# A nanobody against the prophage DNA packaging protein NU1

The target is NU1, a prophage DNA packaging protein from Lactobacillus, and the sequence used here may cover only one domain of it. The site joins a positively charged stretch of helix to a nearby strand and the loops leading into each. Every structure and outcome below is a prediction, and no binding measurement contributes.

Target sequence: MNIVLSEEMQQELTDSLLHVVEDYLDSLQFESKEKQPFLGRKKAAEWFGVAPTTLDAWVKAGAPVAIVNGSRLYGKEPITQWLADHQITNDVSGK

Starting nanobody: EVQLVESGGGLVQAGGSLRLSCVASGIDIDDDILAWYRQPPGNERDWVATISYDSTQYADSVKGRFTVSRDNAKNTLYLQMNSLEPEDTATYYCWDDDYMIWGQGTLVTVSS

Numbering runs sequentially along each chain rather than by an antibody scheme. The target's helix presents Arg41, Lys42 and Lys43, preceded by Leu39 and Gly40. Its strand presents Ser71 and Arg72, preceded by a loop containing Asn69 and Gly70.

The starting binder meets this site with CDR1 and CDR3. In CDR1, Asp28 and Asp32 engage target Lys42, Asp31 pairs with target Arg41, and Ile33 rests against target Arg72. In CDR3, Asp97 faces the strand, Asp98 and Tyr99 face the helix, and Met100 lies where that helix begins. Each design is made from the best design so far and compared with it.

## The basic helix and the adjacent strand

The consequence of Asp97Glu/Asp98Glu is greatly weakened predicted binding. Binder Asp97 starts out hydrogen bonded to target Ser71 and the backbone of Arg72. Binder Asp98 forms salt bridges with target Arg41 and Arg72, while its backbone hydrogen bonds to that of Arg41, Lys42 and Lys43. With both glutamates, the complex cannot be modelled reliably. Each edit keeps the charge and adds a methylene, so charge alone seems insufficient at one or both positions.

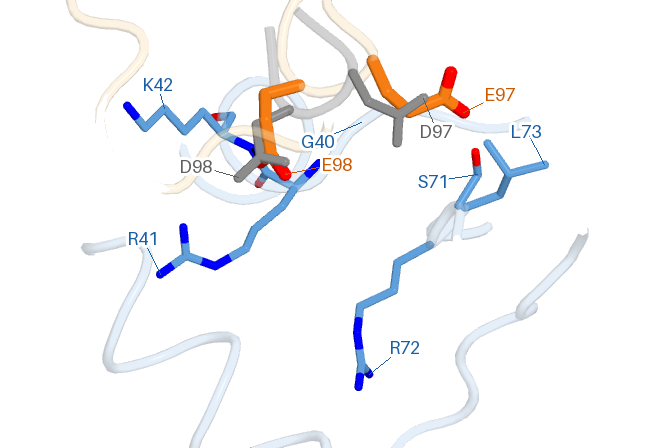
Asp97Glu/Asp98Glu near target Arg41, Lys42, Ser71 and Arg72, with old side chains gray, new ones orange and target residues blue. Dashes in these pictures mark polar contacts in a single prediction; the description keeps to bonds found in a majority of the models.

With Asp32Ser/Asp98Ser on the binder, predicted binding is far down. Binder Asp32 normally lies against target Lys42 and forms a salt bridge with it, so these edits remove acidic partners of both lysine and arginine. Serine can hydrogen bond but cannot offset a positive charge, which may be why no dependable arrangement emerges.

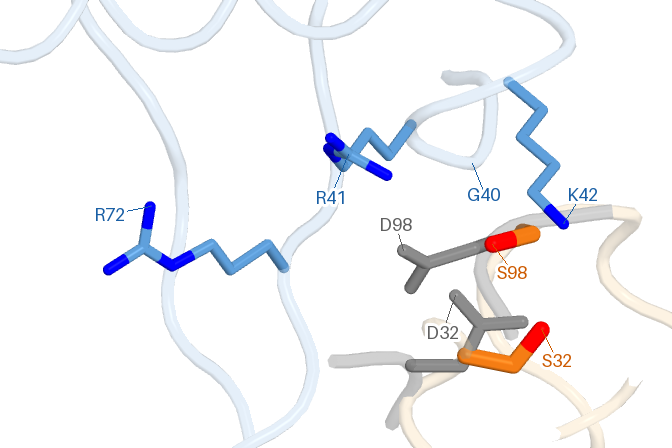
Asp32Ser/Asp98Ser beside target Arg41, Lys42 and Arg72.

What is modelled next is Asp32Leu/Asp98Ile, and it appears to impair binding severely. Hydrocarbon side chains could in principle lie along the aliphatic stems of lysine and arginine, but they offer nothing to the charged tips. The binder's position is again uncertain.

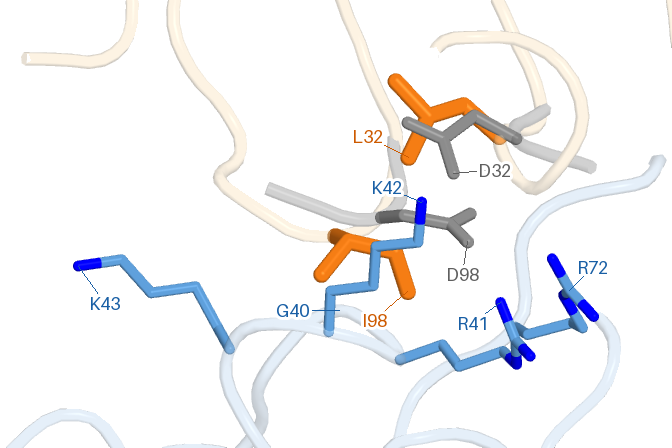
Asp32Leu/Asp98Ile laid onto the earlier pose, near target Arg41, Lys42 and Arg72.

## CDR1 and the start of the target helix

Under Asp30Trp/Ile33Tyr, predicted binding deteriorates. Binder position 30 has no persistent contact with the target as either aspartate or tryptophan. At position 33, isoleucine rests against target Arg72, whereas tyrosine meets Gly70. Losing the nonpolar contact with arginine may be the cost, although an indirect effect of tryptophan on CDR1 is also possible.

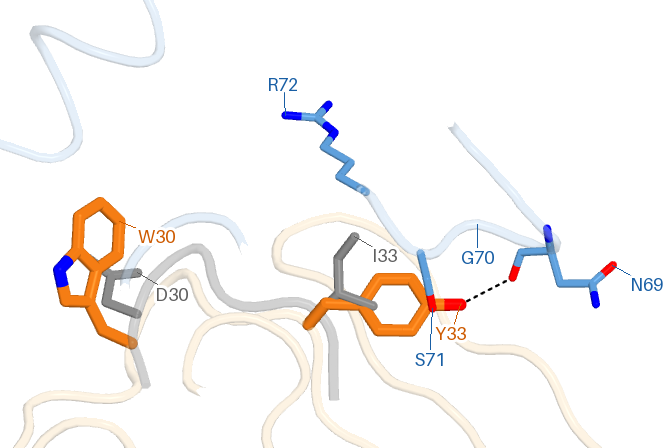
Asp30Trp/Ile33Tyr, with target Asn69, Gly70, Ser71 and Arg72.

Asp32His/Met100Val results in much weaker predicted binding. Binder Met100 spreads over target Leu39, Gly40 and Lys43, a reach that short, branched valine is unlikely to match. Histidine meanwhile removes the negative charge facing target Lys42. The model settles on no clear placement, and either edit could be responsible.

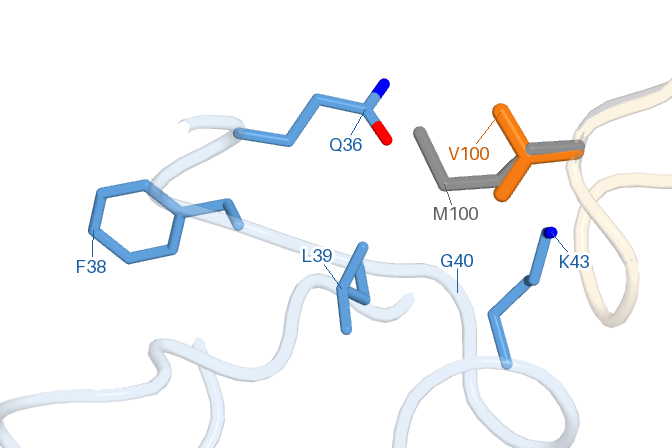
Met100Val laid onto the earlier pose, near target Leu39, Gly40 and Lys43.

For Asp32Asn/Met100Leu, predicted binding is also far down, with no trustworthy model of the complex. These are milder substitutions: asparagine keeps the shape of aspartate, and leucine is close to methionine in bulk. The loss may reflect the missing charge opposite target Lys42, a poorer fit of branched leucine over Leu39 and Gly40, or both. The starting nanobody remains the best design so far.

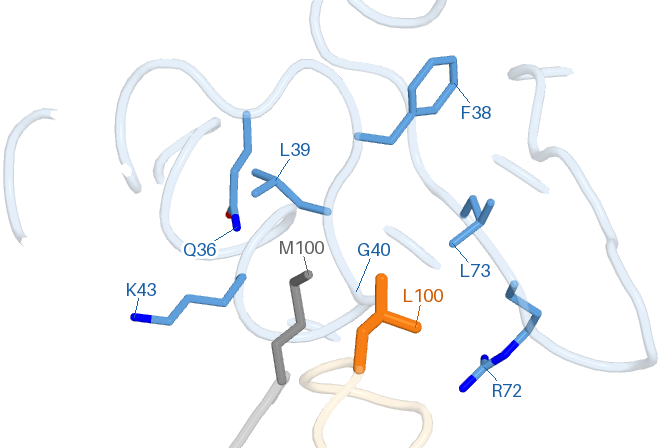
Met100Leu near target Phe38, Leu39, Gly40 and Lys43.

## CDR3 at target Arg41 and Lys42

Asp98Glu/Tyr99Leu appears in the model to enhance binding, and both edits are carried forward. Binder Glu98 keeps the salt bridge with target Arg41 and the backbone hydrogen bonds to Lys42 and Lys43. It gives up the bridge to Arg72 and the backbone bond to Arg41. Leu99 lies against target Lys42, as tyrosine did.

Contacts also shift elsewhere. Binder framework residue Trp47 now touches target Asn69, and Thr50 in CDR2 hydrogen bonds to the Asn69 backbone and sits against Gly70. Binder Asp28 loses its backbone hydrogen bond to target Lys42. Binder Asp31 loses its bridge to target Arg41, but also escapes the like charge of target Asp56. The edits may let the nanobody settle toward the Asn69 loop.

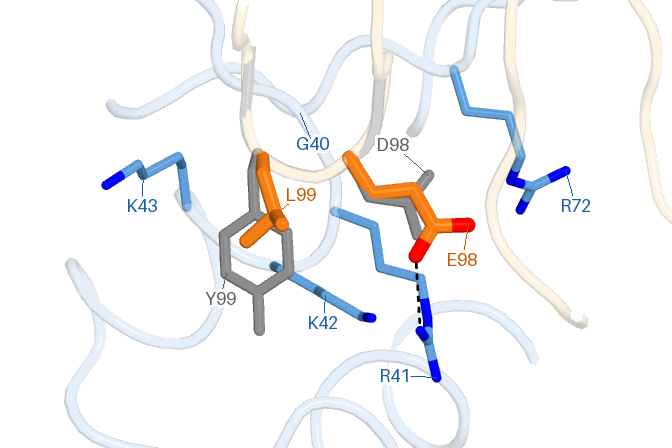
Asp98Glu/Tyr99Leu beside target Arg41, Lys42, Lys43 and Arg72.

With Glu98Gln/Leu99Gln, predicted binding deteriorates sharply, and the complex is no longer well defined. Glutamine at binder position 98 has the length of glutamate but cannot form its salt bridge with target Arg41. At position 99 it puts a polar amide where leucine covered target Lys42. Both changes plausibly contribute.

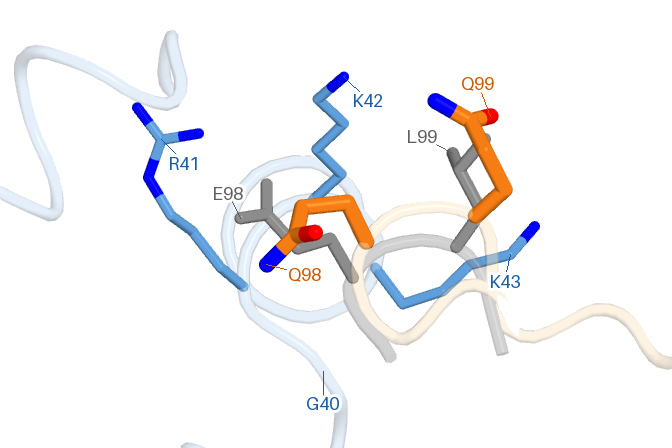
Glu98Gln/Leu99Gln laid onto the earlier pose, near target Arg41, Lys42 and Lys43.

The predicted consequence of Asp32Gly/Asp97Asn is greatly weakened binding. Binder Gly32 has no lasting contact with the target. Asn97 still touches target Ser71 and bonds to the Arg72 backbone, but loses the hydrogen bond to Ser71. Binder Glu98 picks up a salt bridge with target Lys42 and binder Trp95 reaches Ser71, while Met100 leaves Lys43. These new contacts apparently do not make up for the loss of the aspartates.

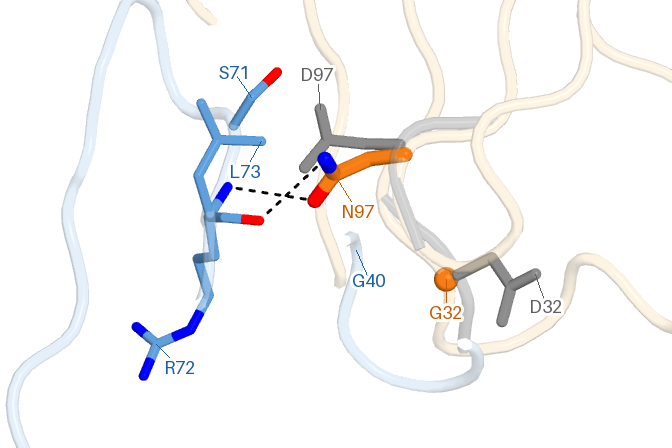
Asp32Gly/Asp97Asn near target Ser71 and Arg72, with the old binder laid onto the new pose.

## CDR2 and the target's Asn69 loop

With Gln57Leu/Glu98Asp on the binder, predicted binding is up, and this becomes the best design so far. In CDR2, Gln57 hydrogen bonded to the backbone of target Gly70, whereas Leu57 lies against Asn69, which binder Trp47 also touches. Nonpolar cover for this loop may be worth more than the hydrogen bond of a flexible glutamine. Asp98 makes the same contacts as Glu98, so the visible change is at position 57, though the shorter acid may also help.

This design differs from the start only at positions 57 and 99, so the progress made does not depend on glutamate at 98.

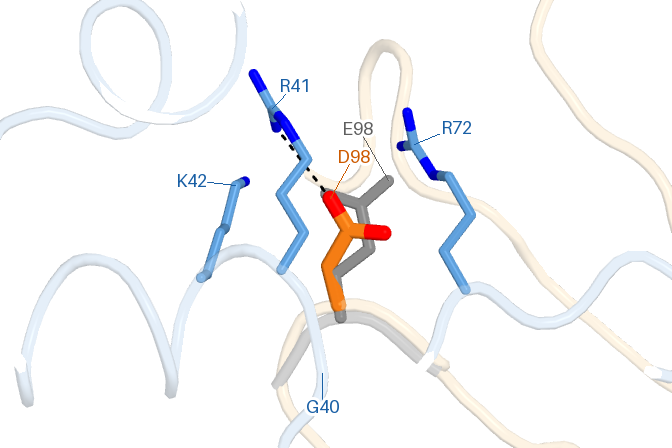
Glu98Asp beside target Gly40, Arg41, Lys42 and Arg72.

Asp28Trp/Leu57Phe appears to impair modelled binding severely. Binder Asp28 only grazes target Lys42 by now, and Leu57 sits against target Asn69. With both aromatic residues, no reliable placement is found. Phenylalanine may be too bulky beside the loop, or tryptophan may disturb CDR1, and the contacts cannot distinguish the two.

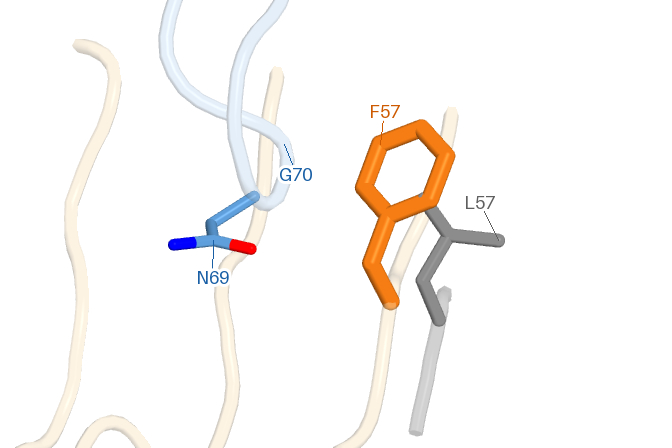
Leu57Phe beside target Asn69 and Gly70.

Under Thr50Leu/Leu99Ile, predicted binding deteriorates steeply and the binder's orientation becomes uncertain. Binder Thr50 hydrogen bonds to the backbone of target Asn69 and fits against Gly70, and leucine is both larger and without a hydroxyl. Isoleucine at 99 moves the branch closer to the main chain, which could alter the fit against target Lys42.

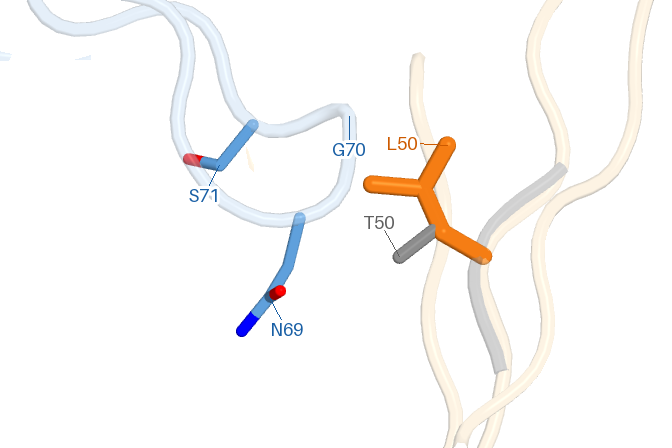
Thr50Leu/Leu99Ile laid onto the earlier pose, showing position 50 near target Asn69, Gly70 and Ser71.

## The binder's acidic residues and their neighbours

Asp32Glu/Ile33Thr brings weaker predicted binding. Binder Glu32 keeps the salt bridge with target Lys42, but Thr33 only brushes Gly70, where isoleucine rested against Arg72. Binder Asp98 also loses its close packing with target Arg41. The drop is milder than in the designs that remove the charge at 32. As with Tyr33 earlier, it accompanies the loss of the isoleucine's contact with arginine.

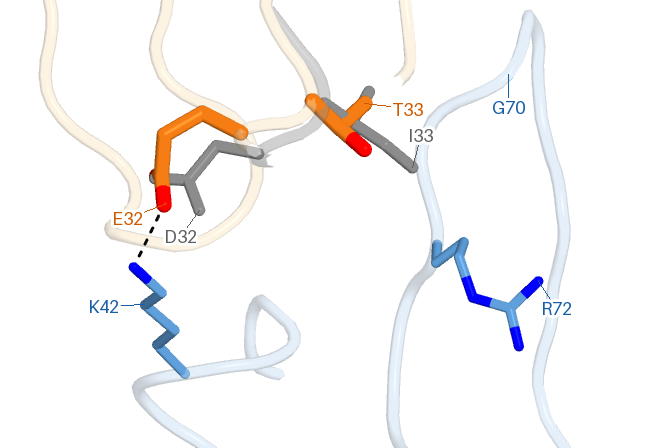
Asp32Glu/Ile33Thr near target Lys42, Gly70 and Arg72.

With Asp32Asn/Asp98Glu, predicted binding is far down, and the complex cannot be placed with confidence. Glutamate at binder position 98 has already served in an improved design, though one with Gln57. Suspicion therefore falls mainly on Asn32, which resembles aspartate in shape but cannot form the salt bridge with target Lys42.

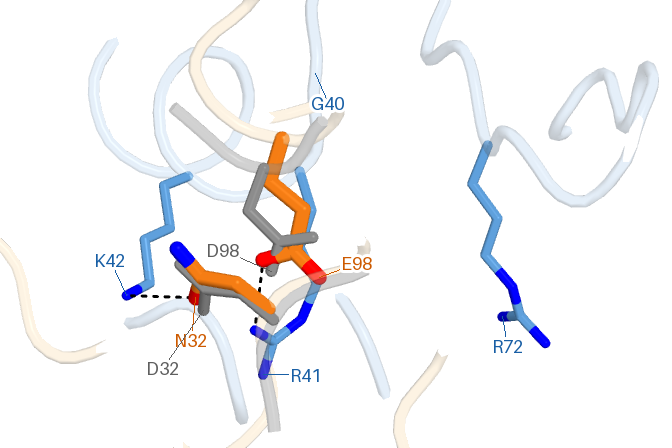
Asp32Asn/Asp98Glu beside target Arg41, Lys42 and Arg72.

What is modelled here is Asp97Glu/Leu99Tyr, and it appears to impair binding greatly. Binder Glu97 retains the hydrogen bonds to target Ser71 and the Arg72 backbone, and Tyr99 still lies against Lys42. Binder Asp28 and Asp32 regain their starting contacts with Lys42, and Ile33 reaches Ser71, but Trp47 and Thr50 lose their hold on the target's Asn69 loop.

Those loop contacts appeared when leucine replaced tyrosine, which suggests that position 99 influences how the whole nanobody sits. The longer acid at 97 may add to the loss.

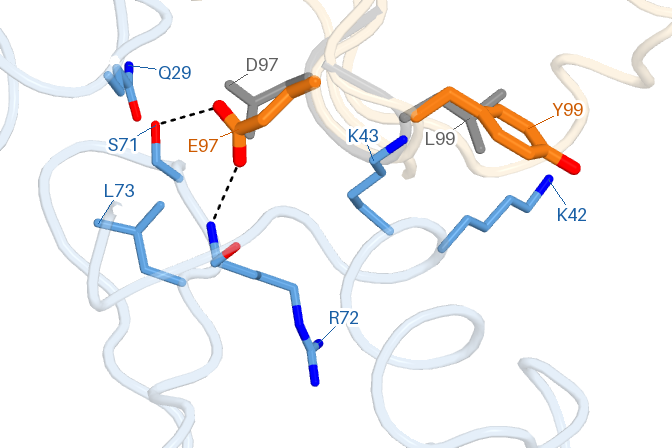
Asp97Glu/Leu99Tyr near target Lys42, Lys43, Ser71 and Arg72, with the old binder laid onto the new pose.

For Thr50His/Asp97Asn, predicted binding deteriorates greatly. Binder His50 keeps the bond to the target's Asn69 backbone, lies along Asn69, Gly70 and Ser71, and adds a hydrogen bond to Ser71. Binder Asn97 once more loses its own hydrogen bond to Ser71. A more extensive contact at 50 does not rescue the design, perhaps because this basic site favors a carboxylate at 97, although histidine may carry its own cost.

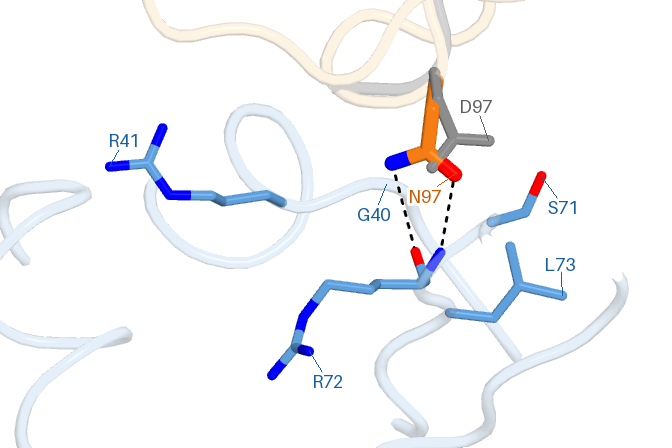
Asp97Asn near target Arg41, Ser71 and Arg72.

The consequence of Asp97Tyr/Asp98Pro is much weaker predicted binding, without a credible model of the complex. Tyrosine puts a large ring where binder Asp97 fitted against the target strand. Proline removes the charge facing target Arg41 and constrains a stretch of main chain that hydrogen bonds to Lys42 and Lys43.

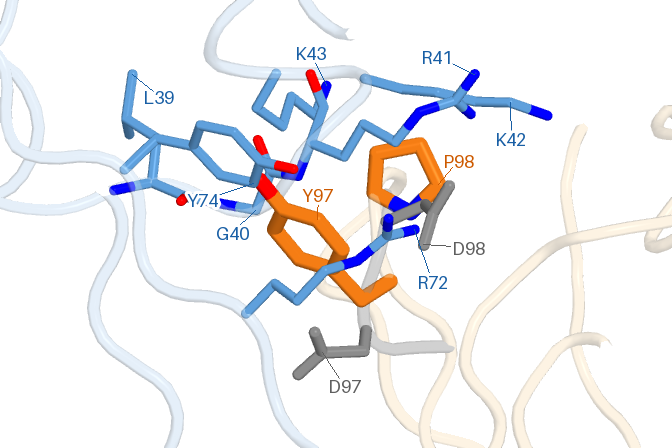
Asp97Tyr/Asp98Pro laid onto the earlier pose, near target Arg41, Lys42, Lys43 and Arg72.

With Asp32Met/Asp98Tyr on the binder, predicted binding is far down and the interface is unresolved. Methionine could lie along a lysine, and tyrosine can stack against an arginine. Here, neither possibility seems to replace the salt bridges with target Lys42 and Arg41.

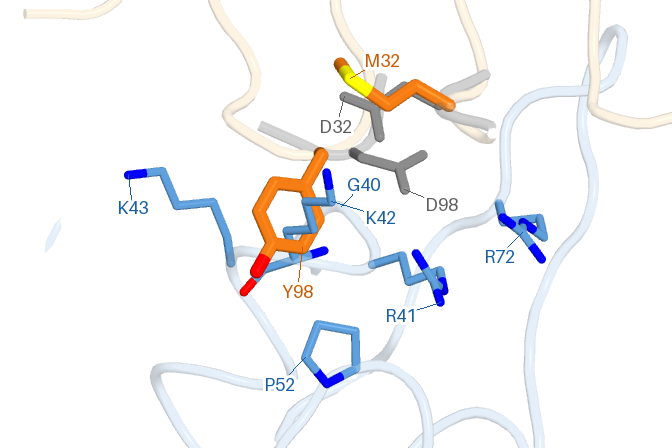
Asp32Met/Asp98Tyr laid onto the earlier pose, near target Arg41, Lys42 and Lys43.

Asp32Thr/Leu99Ala appears to impair modelled binding severely, leaving no dependable placement. Both binder positions face target Lys42. Threonine removes the countercharge and alanine removes most of the nonpolar cover, so the lysine probably loses both kinds of partner at once.

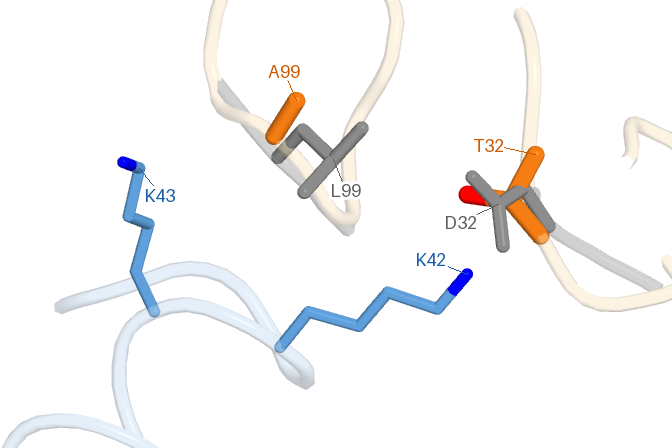
Asp32Thr/Leu99Ala laid onto the earlier pose, beside target Lys42 and Lys43.

## The assembled interface

The best design overall carries Gln57Leu/Tyr99Leu relative to the start. It is predicted to bind better than the starting nanobody, and its interface is modelled with confidence.

Final nanobody: EVQLVESGGGLVQAGGSLRLSCVASGIDIDDDILAWYRQPPGNERDWVATISYDSTLYADSVKGRFTVSRDNAKNTLYLQMNSLEPEDTATYYCWDDDLMIWGQGTLVTVSS

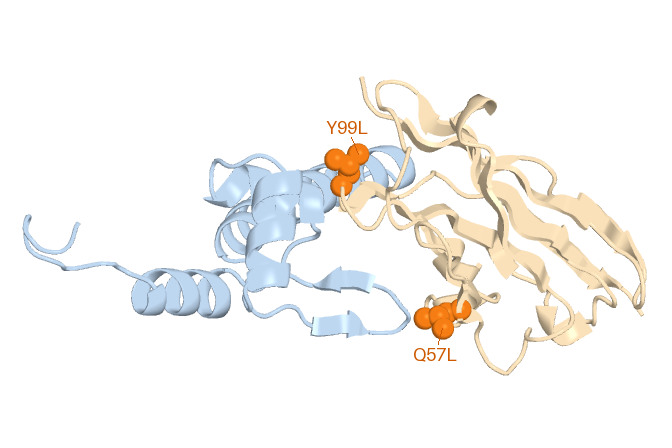
The whole final complex, with the target pale blue, the binder pale orange and the side chains that differ from the start as orange spheres.

## What NU1 asks of a binder

Because the edits came in pairs, preferences at single positions are inferences. The predictions favor acidic side chains at three binder positions: Asp32 opposite target Lys42, Asp97 against Ser71 and the Arg72 backbone, and Asp98 opposite Arg41, with its main chain bonded to that of Lys42 and Lys43. Glutamate can serve at 98 and keeps the salt bridge at 32, whereas every design that alters Asp97 fares much worse.

Around these charges, the predictions favor moderately sized nonpolar residues: binder Ile33 against target Arg72, Leu99 against Lys42, and Met100 over Leu39, Gly40 and Lys43. They also favor a hold on the target's Asn69 loop through binder Trp47, Leu57 and a small hydrogen-bonding Thr50.

Above all, the predictions argue against neutralizing binder positions 32, 97 or 98, even with amides of similar shape. They also give no support to added aromatic bulk at this interface, or to edits that draw the nanobody away from the Asn69 loop.